Side-chain preferences of a minibinder against a bacterial DNA invertase

The target is a bacterial DNA invertase, or possibly one domain of it, with the sequence: MLVGYARVSSVGQKLDVQLEKLNGCEKIFQEKKSGTTDQRPALQECINFVREGDTLVVTKLDRLARSTLHLCKISDMLNNKGVHLKVIDQCIDTSMSTGRLLF

The starting design is a 90-residue minibinder with the sequence: SMLLHLVRQFFLEISEDFIERRRAAGLSPADEAEARRRFAELDRELRRAARRARSKASAERIALRFQRKFARVRRAFAGPDDPDDPDYKD

The predicted pose of the binder on its target:
């Protein structure tokens, strides 16, 4: 199952661009506008929703992770669950056995 | 490891976004070429270090070490009014 995650930021990719690129996903989690919190309830819901064999889809890695440490934590959680990661703009797809990087 | 694969791509994404922003702000072609050379050298070093990682803990230490190395290059080529660096902010 392809499951999308979208997040708007002041300097990042616009939400509508992200949603257009994620239109192949069967379900999309998106962060609500909350001007005062660093919390990501939609990301937590997305990680809880995905199961072994699913693919989490984001447009860029900086939509998913806010720092290198956060990326490490997310990677660990996905790996422990057997969930794949696809990053559209970077052509990353960890579900492919030999072509994990599609450059 | 999958972790260091993702970390590599994260750093390359940030580096390319940095170059695009600096180029639009007047970074010279010579400075662009030098910054790209330094990012490419760090990527090669990271690839070598990744081959030697034997545990999750060592992969995470490598990731954080290279985060700082990449951020140091960005700082060397930063403009006076560059926006916040996601992996290097005081």
């Amino acid at each position: 199952m392809l499951v999308g995650y979208a997040r708007v930021s002041s300097v990042g990719q616009k939400l509508d661009v992200q949603l257009e690129k994620l239109n192949g996903c069967e379900k999309i989690f998106q962060e609500k506008k909350s001007g005062t919190t660093d919390q990501r309830p939609a990301l937590q819901e997305c990680i809880n929703f995905v199961r072994e064999g699913d693919t989490l889809v984001v447009t860029k890695l900086d939509r998913l992770a806010r720092s290198t440490l956060h990326l490490c934590k997310i990677s660990d959680m996905l790996n422990n669950k057997g969930v794949h990661l696809k990053v559209i703009d970077q052509c990353i797809d960890t579900s492919m056995s030999t072509g994990r990087l599609l450059f | 490891s999958m972790l260091l694969h993702l970390v590599r791509q994260f750093f390359l994404e940030i580096s390319e976004d940095f170059i695009e922003r600096r180029r639009a702000a007047g970074l010279s072609p010579a400075d662009e070429a030098e910054a790209r050379r330094r990012f490419a050298e760090l990527d090669r070093e990271l690839r070598r270090a990744a081959r030697r990682a034997r545990s999750k803990a060592s992969a995470e230490r490598i990731a954080l070490r290279f985060q700082r190395k990449f951020a140091r290059v960005r700082r060397a080529f930063a403009g006076p009014d560059d926006p916040d660096d996601p992996d290097y902010k005081d």

The site combines a hydrophobic patch, formed by target L61, L71, L85 and I92, with polar and charged residues such as K60, D62 and T68. The binder's first helix supplies most of the interface. Its L6 rests on target L85 and I92, its F10 lies among target L61, D62, S67, T68 and L71, and its E13 and D17 face target K60 and D62. From the third helix, binder K56 forms a salt bridge with target D76, while binder L64 and Q67 meet target L69 and T68, respectively. Binder D87, in the C-terminal loop, also reaches target T68. All structures and outcomes here are computed, and none rests on a binding measurement.

The first trial makes the substitutions L6→H and D17→F in the starting design and gives a large predicted loss. Beforehand, binder L6 covers hydrophobic surface and D17 pairs with target K60. The variant cannot be placed reliably on the target, so its contacts are unknown. A polar ring in a nonpolar patch and an aromatic ring beside charges are both plausible mismatches, but their effects cannot be separated. The starting design remains the running best.

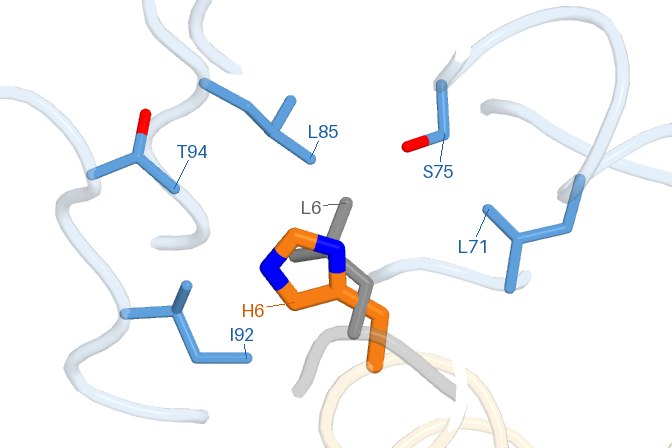
Binder L6→H near target L71, L85 and I92, with the old side chain in gray, the new one in orange and target residues in blue. The close-ups each come from a single predicted structure, whose polar contacts are dashed; the text counts only contacts that most of the models share.

The second trial combines L3→F and Q9→R, both in the first helix, for a predicted loss. Binder F3 keeps the leucine's contact with target C72, adds target S75 and forms a backbone hydrogen bond with target L102. Binder R9 stays against target I92 and hydrogen-bonds to target Q90. Meanwhile, binder D87 loses its hydrogen bonds to target T68. The larger side chains may alter how the binder sits, although neither can be blamed individually.

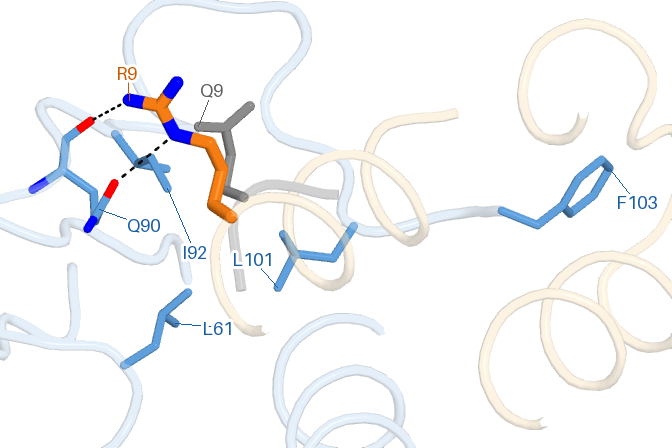
Binder Q9→R near target Q90, I92 and L101.

In the third trial, E13→Y alone produces a large predicted loss. The glutamate lies against target K60, L61 and Q90 and hydrogen-bonds to the backbone of target L61 and D62, whereas the tyrosine only grazes target D62 and Q90. The salt bridge from binder D17 to target K60 also disappears. A bulky ring seems to fit poorly where the helix passes this stretch of target backbone.

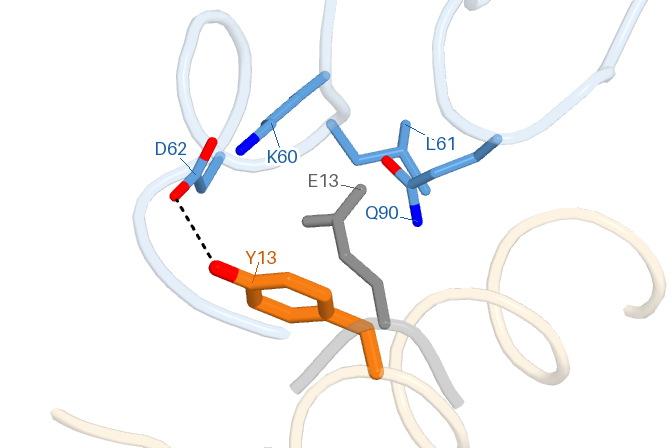
Binder E13→Y beside target K60, L61, D62 and Q90.

Pairing L3→F with E13→Y in the fourth trial also brings a large predicted loss. The original side chains meet target C72 and the region around target K60, respectively, but the variant yields no dependable model for comparison. Since the tyrosine is costly by itself, the result shows mainly that phenylalanine at binder position 3 does not rescue it.

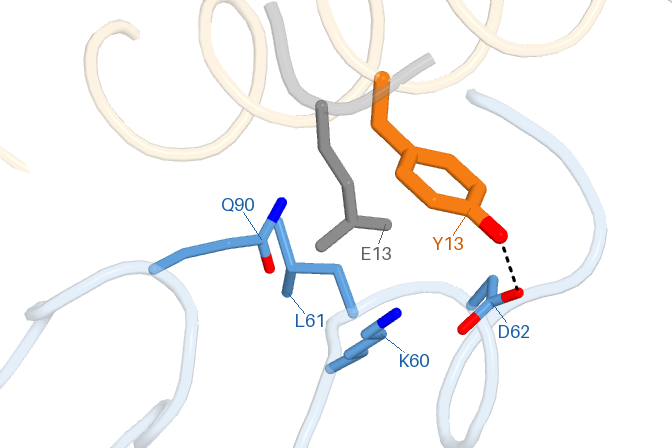
Binder E13→Y, with target K60, L61, D62 and Q90 drawn.

The fifth trial introduces L6→M and E13→K, and the predicted loss is again large. Binder M6 retains target I92 but gives up target L85. Binder K13 touches only target K60 and lacks the glutamate's hydrogen bonds to the target backbone. The salt bridge of binder D17 and the hydrogen bonds of binder D87 go as well, so the disturbance extends beyond the substituted positions.

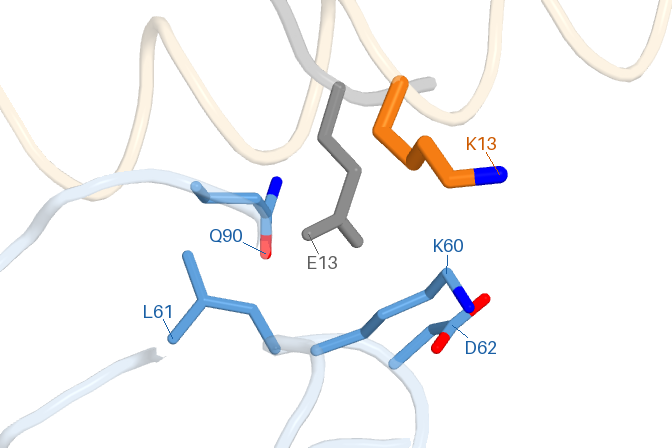
Binder E13→K beside target K60, L61, D62 and Q90.

With D87→N, the sixth trial leaves the prediction essentially unchanged. The aspartate hydrogen-bonds to both the side chain and the backbone of target T68, while its neutral counterpart merely brushes target R66, S67 and T68. These bonds from the binder's loop therefore appear dispensable, perhaps because water can replace them. The substitution is not kept.

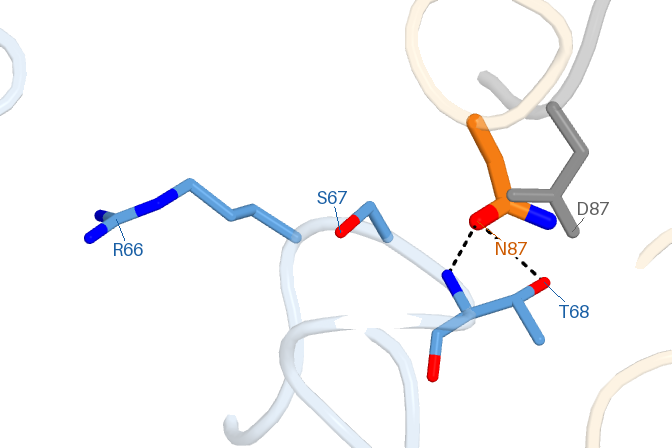
Binder D87→N near target R66, S67 and T68.

The seventh trial, L3→H, gives neither a predicted gain nor a loss. Where leucine meets only target C72, histidine also reaches target S75 and hydrogen-bonds to target D76. Around target T68, binder Q67 gains a hydrogen bond as binder D87 loses its own. Position 3 evidently tolerates a polar ring, but the added contacts do not displace the running best.

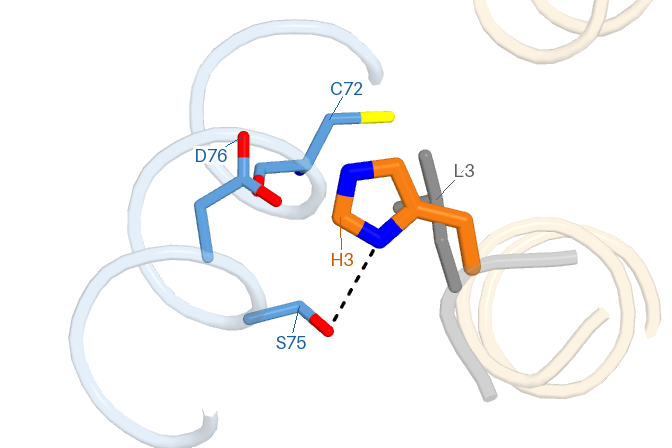
Binder L3→H against target C72, S75 and D76.

The eighth trial makes E13→K by itself and results in a predicted loss. Lysine places a positive charge near target K60 and cannot accept hydrogen bonds from the target backbone as glutamate does. Binder D17 again loses its salt bridge. The loss is smaller than in the fifth trial, which suggests that L6→M adds a cost there, possibly by leaving target L85 uncovered.

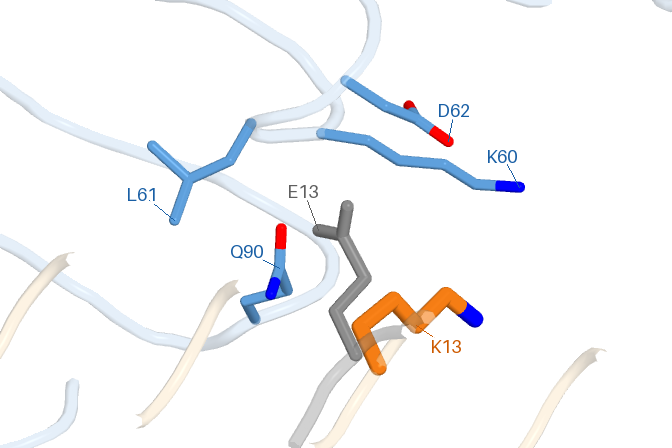
Binder E13→K, with target K60, L61, D62 and Q90 drawn.

In the ninth trial, D17→S makes no appreciable predicted difference. Serine has no lasting contact with the target, so the salt bridge to target K60 is lost, but so is the close approach to the negative charge of target D62. The attraction and repulsion may roughly cancel. Aspartate stays in the running best.

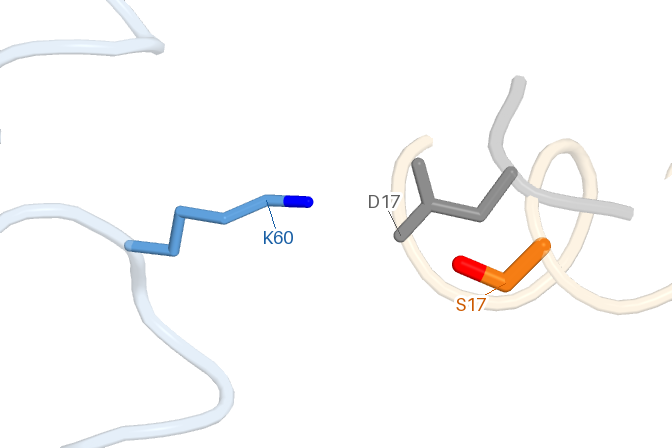
Binder D17→S opposite target K60.

The tenth trial joins R8→K to D87→F and shows a predicted loss. Neither residue at binder position 8 makes steady contact with the target. Binder F87 trades the hydrogen bonds to target T68 for packing against target D62 and R66, charged partners that may suit a nonpolar ring poorly. The phenylalanine is the likelier cause, though it is not tested alone.

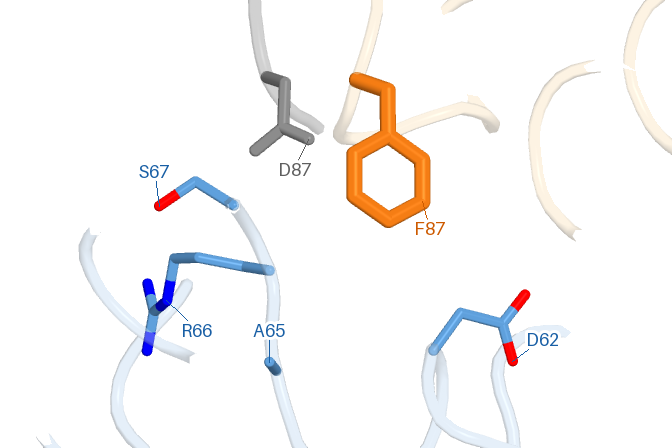
Binder D87→F near target D62, R66 and S67, with the old binder laid onto the new pose.

The eleventh trial, F11→Q in the first helix, yields a predicted gain. Phenylalanine simply rests against target T68, whereas glutamine hydrogen-bonds to it. Binder V7 now touches the same threonine, and binder Q67 gains a hydrogen bond to the backbone of target L69. An amide probably suits the threonine's hydroxyl better than a ring does, and its smaller bulk may let its neighbors settle closer. This variant becomes the running best.

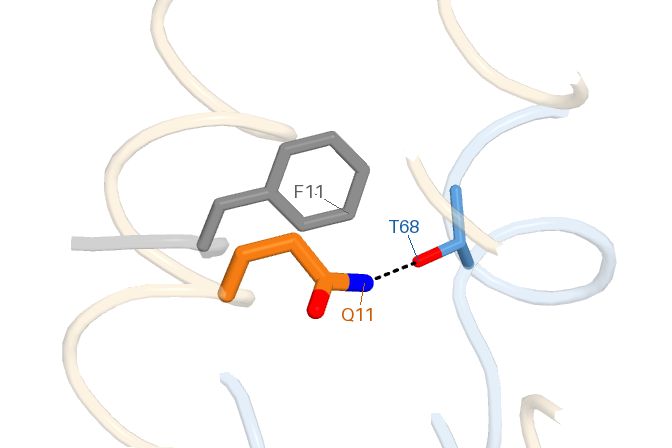
Binder F11→Q beside target T68.

On that background, the twelfth trial makes M2→Y and F10→T, with a large predicted loss. In the running best, binder M2 lies on target T94, and binder F10 spans target L61, D62, A65, S67, T68 and L71. No trustworthy arrangement emerges for the variant. Threonine is probably too small to fill the space left by the ring, although the tyrosine may also contribute.

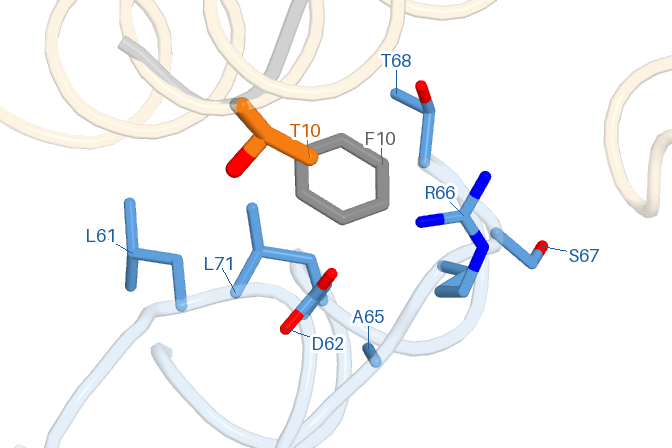
Binder F10→T among target L61, D62, A65, S67, T68 and L71.

The thirteenth trial, D90→Q at the binder's C-terminus, is predicted to be neutral. The aspartate has no persistent partner, and the glutamine only skims target S67. Binder E13 picks up a hydrogen bond to target Q90 without evident benefit. The terminus appears peripheral to the interface, and the running best is unchanged.

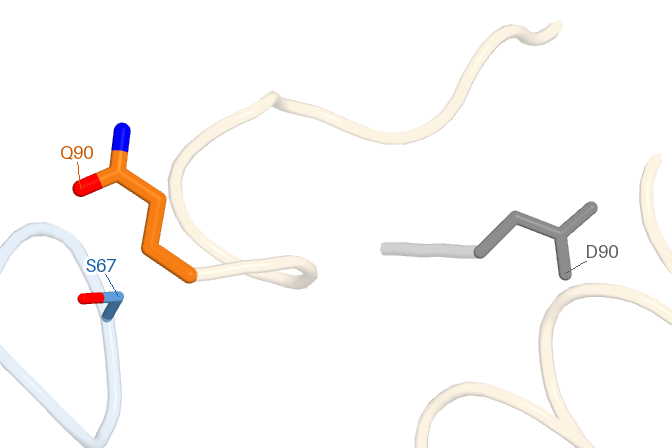
Binder D90→Q near target S67, with the old binder laid onto the new pose.

Together, F10→M and D87→E cause a large predicted loss in the fourteenth trial. Methionine retains target S67, T68 and L71 but no longer reaches target L61, D62 or A65. Binder E87 gives up the hydrogen bonds to target T68 and hardly meets target R66, while binder D17 loses its salt bridge. Because D87→N sheds the same hydrogen bonds without penalty, suspicion falls on position 10, where a flexible chain may be a poor replacement for a broad ring. The paired trial cannot establish this.

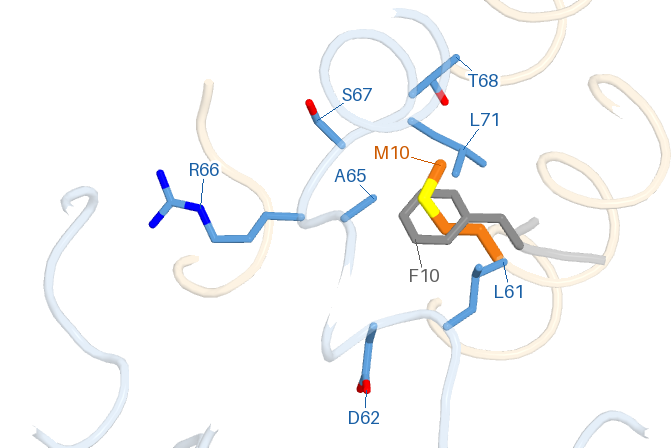
Binder F10→M among target L61, D62, A65, S67, T68 and L71.

The fifteenth trial places Q67→G in the third helix and gives a predicted gain. Glutamine lies against target T68 and hydrogen-bonds to the backbone of target L69, while glycine makes only faint contact with target T68. However, binder L64 now reaches that threonine, and binder E13 hydrogen-bonds to target Q90. Removing the side chain may let the helix approach more closely, outweighing glycine's usual cost to helix stability. Q67→G joins F11→Q in the running best.

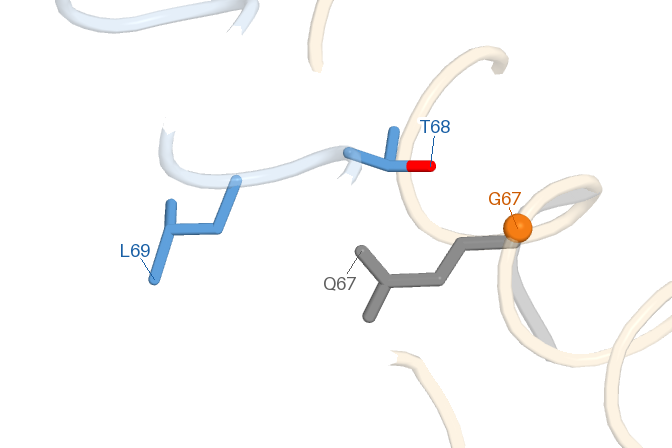
Binder Q67→G beside target T68 and L69.

In the sixteenth trial, V7→I leaves the prediction about level. The extra methyl group extends the valine's contact with target T68 to target L71, and binder H5 settles against target I92. Binder L64, though, loses target T68. Packing seems to be redistributed with no net benefit, and valine is retained.

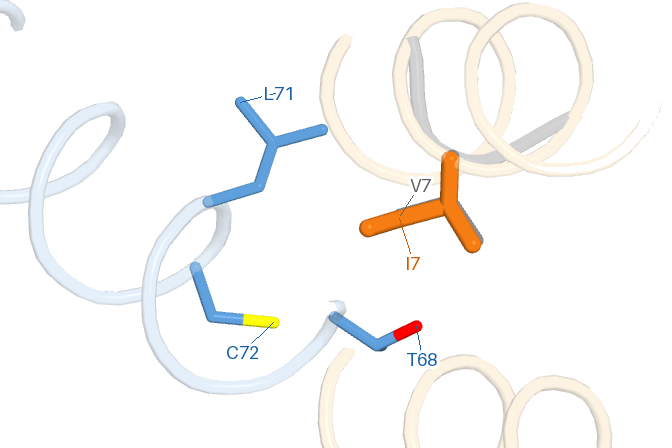
Binder V7→I near target T68, L71 and C72.

The seventeenth trial, H5→D, likewise brings no clear predicted change. Histidine scarcely reaches target I92, and aspartate makes no sustained contact, although binder E13 gains a hydrogen bond to the backbone of target L61. Position 5 probably lies far enough toward the rim to tolerate a charge. The substitution is not carried forward.

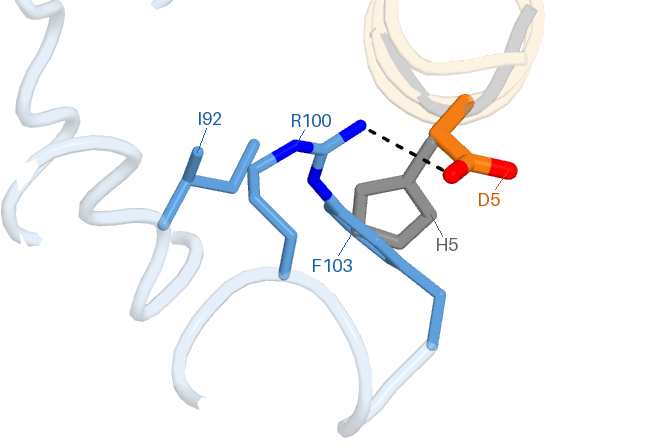
Binder H5→D near target I92, R100 and F103.

The eighteenth trial combines E13→G with D90→Q for a predicted gain, and both are kept. The glutamate forms a salt bridge with target K60 and hydrogen bonds with target Q90 and the backbone of target D62, but it also sits near the negative charge of that aspartate. Glycine just grazes target Q90, and the binder's new terminal glutamine lightly touches target S67, T68 and L69. Since D90→Q alone is neutral on an earlier background, the glycine is the likelier source of the gain. It may relieve crowding and charge repulsion, which would also fit the losses with tyrosine and lysine.

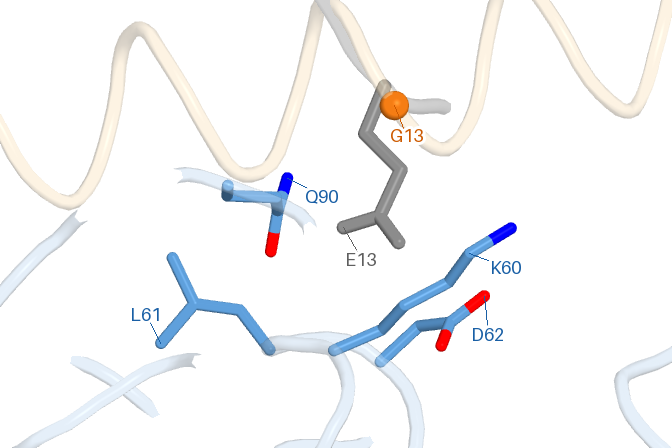
Binder E13→G beside target K60, L61, D62 and Q90.

The best design overall carries F11→Q, E13→G, Q67→G and D90→Q, and shows a large predicted gain over the start with a confidently modelled interface. Its sequence is: SMLLHLVRQFQLGISEDFIERRRAAGLSPADEAEARRRFAELDRELRRAARRARSKASAERIALRFGRKFARVRRAFAGPDDPDDPDYKQ

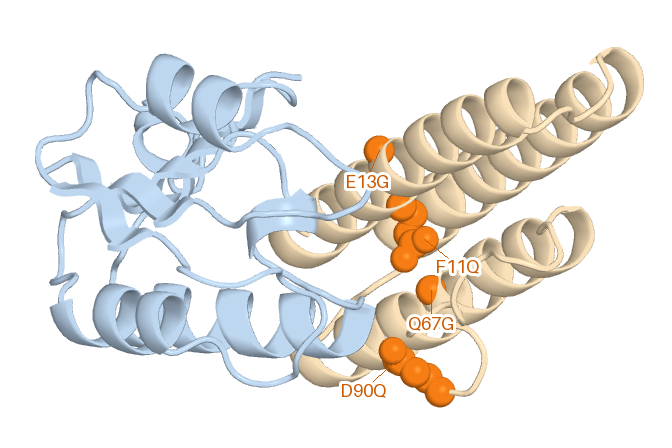
The whole final complex, with the target in pale blue, the binder in pale orange and the side chains that differ from the start as orange spheres.

Against this target, the predictions favor a first helix with phenylalanine at position 10, between target L61 and L71, and leucine at position 6, over target L85 and I92. Every variant that replaces either shows a large predicted loss, although each also carries a second substitution. Around target T68, they favor a hydrogen-bonding glutamine at binder position 11 and glycine at position 67, with binder L64 packed alongside. At binder position 13, facing target K60 and D62, glycine appears preferable to glutamate, while a bulky ring or a long positive side chain is best avoided. Binder positions 3, 5, 7, 17, 87 and 90 each tolerate the single substitution tried, though variants with phenylalanine at 3, 17 or 87 all fare worse. Overall, the modelled site favors intact hydrophobic anchors and room for the helices to approach, and an added contact alone is no assurance of a predicted gain.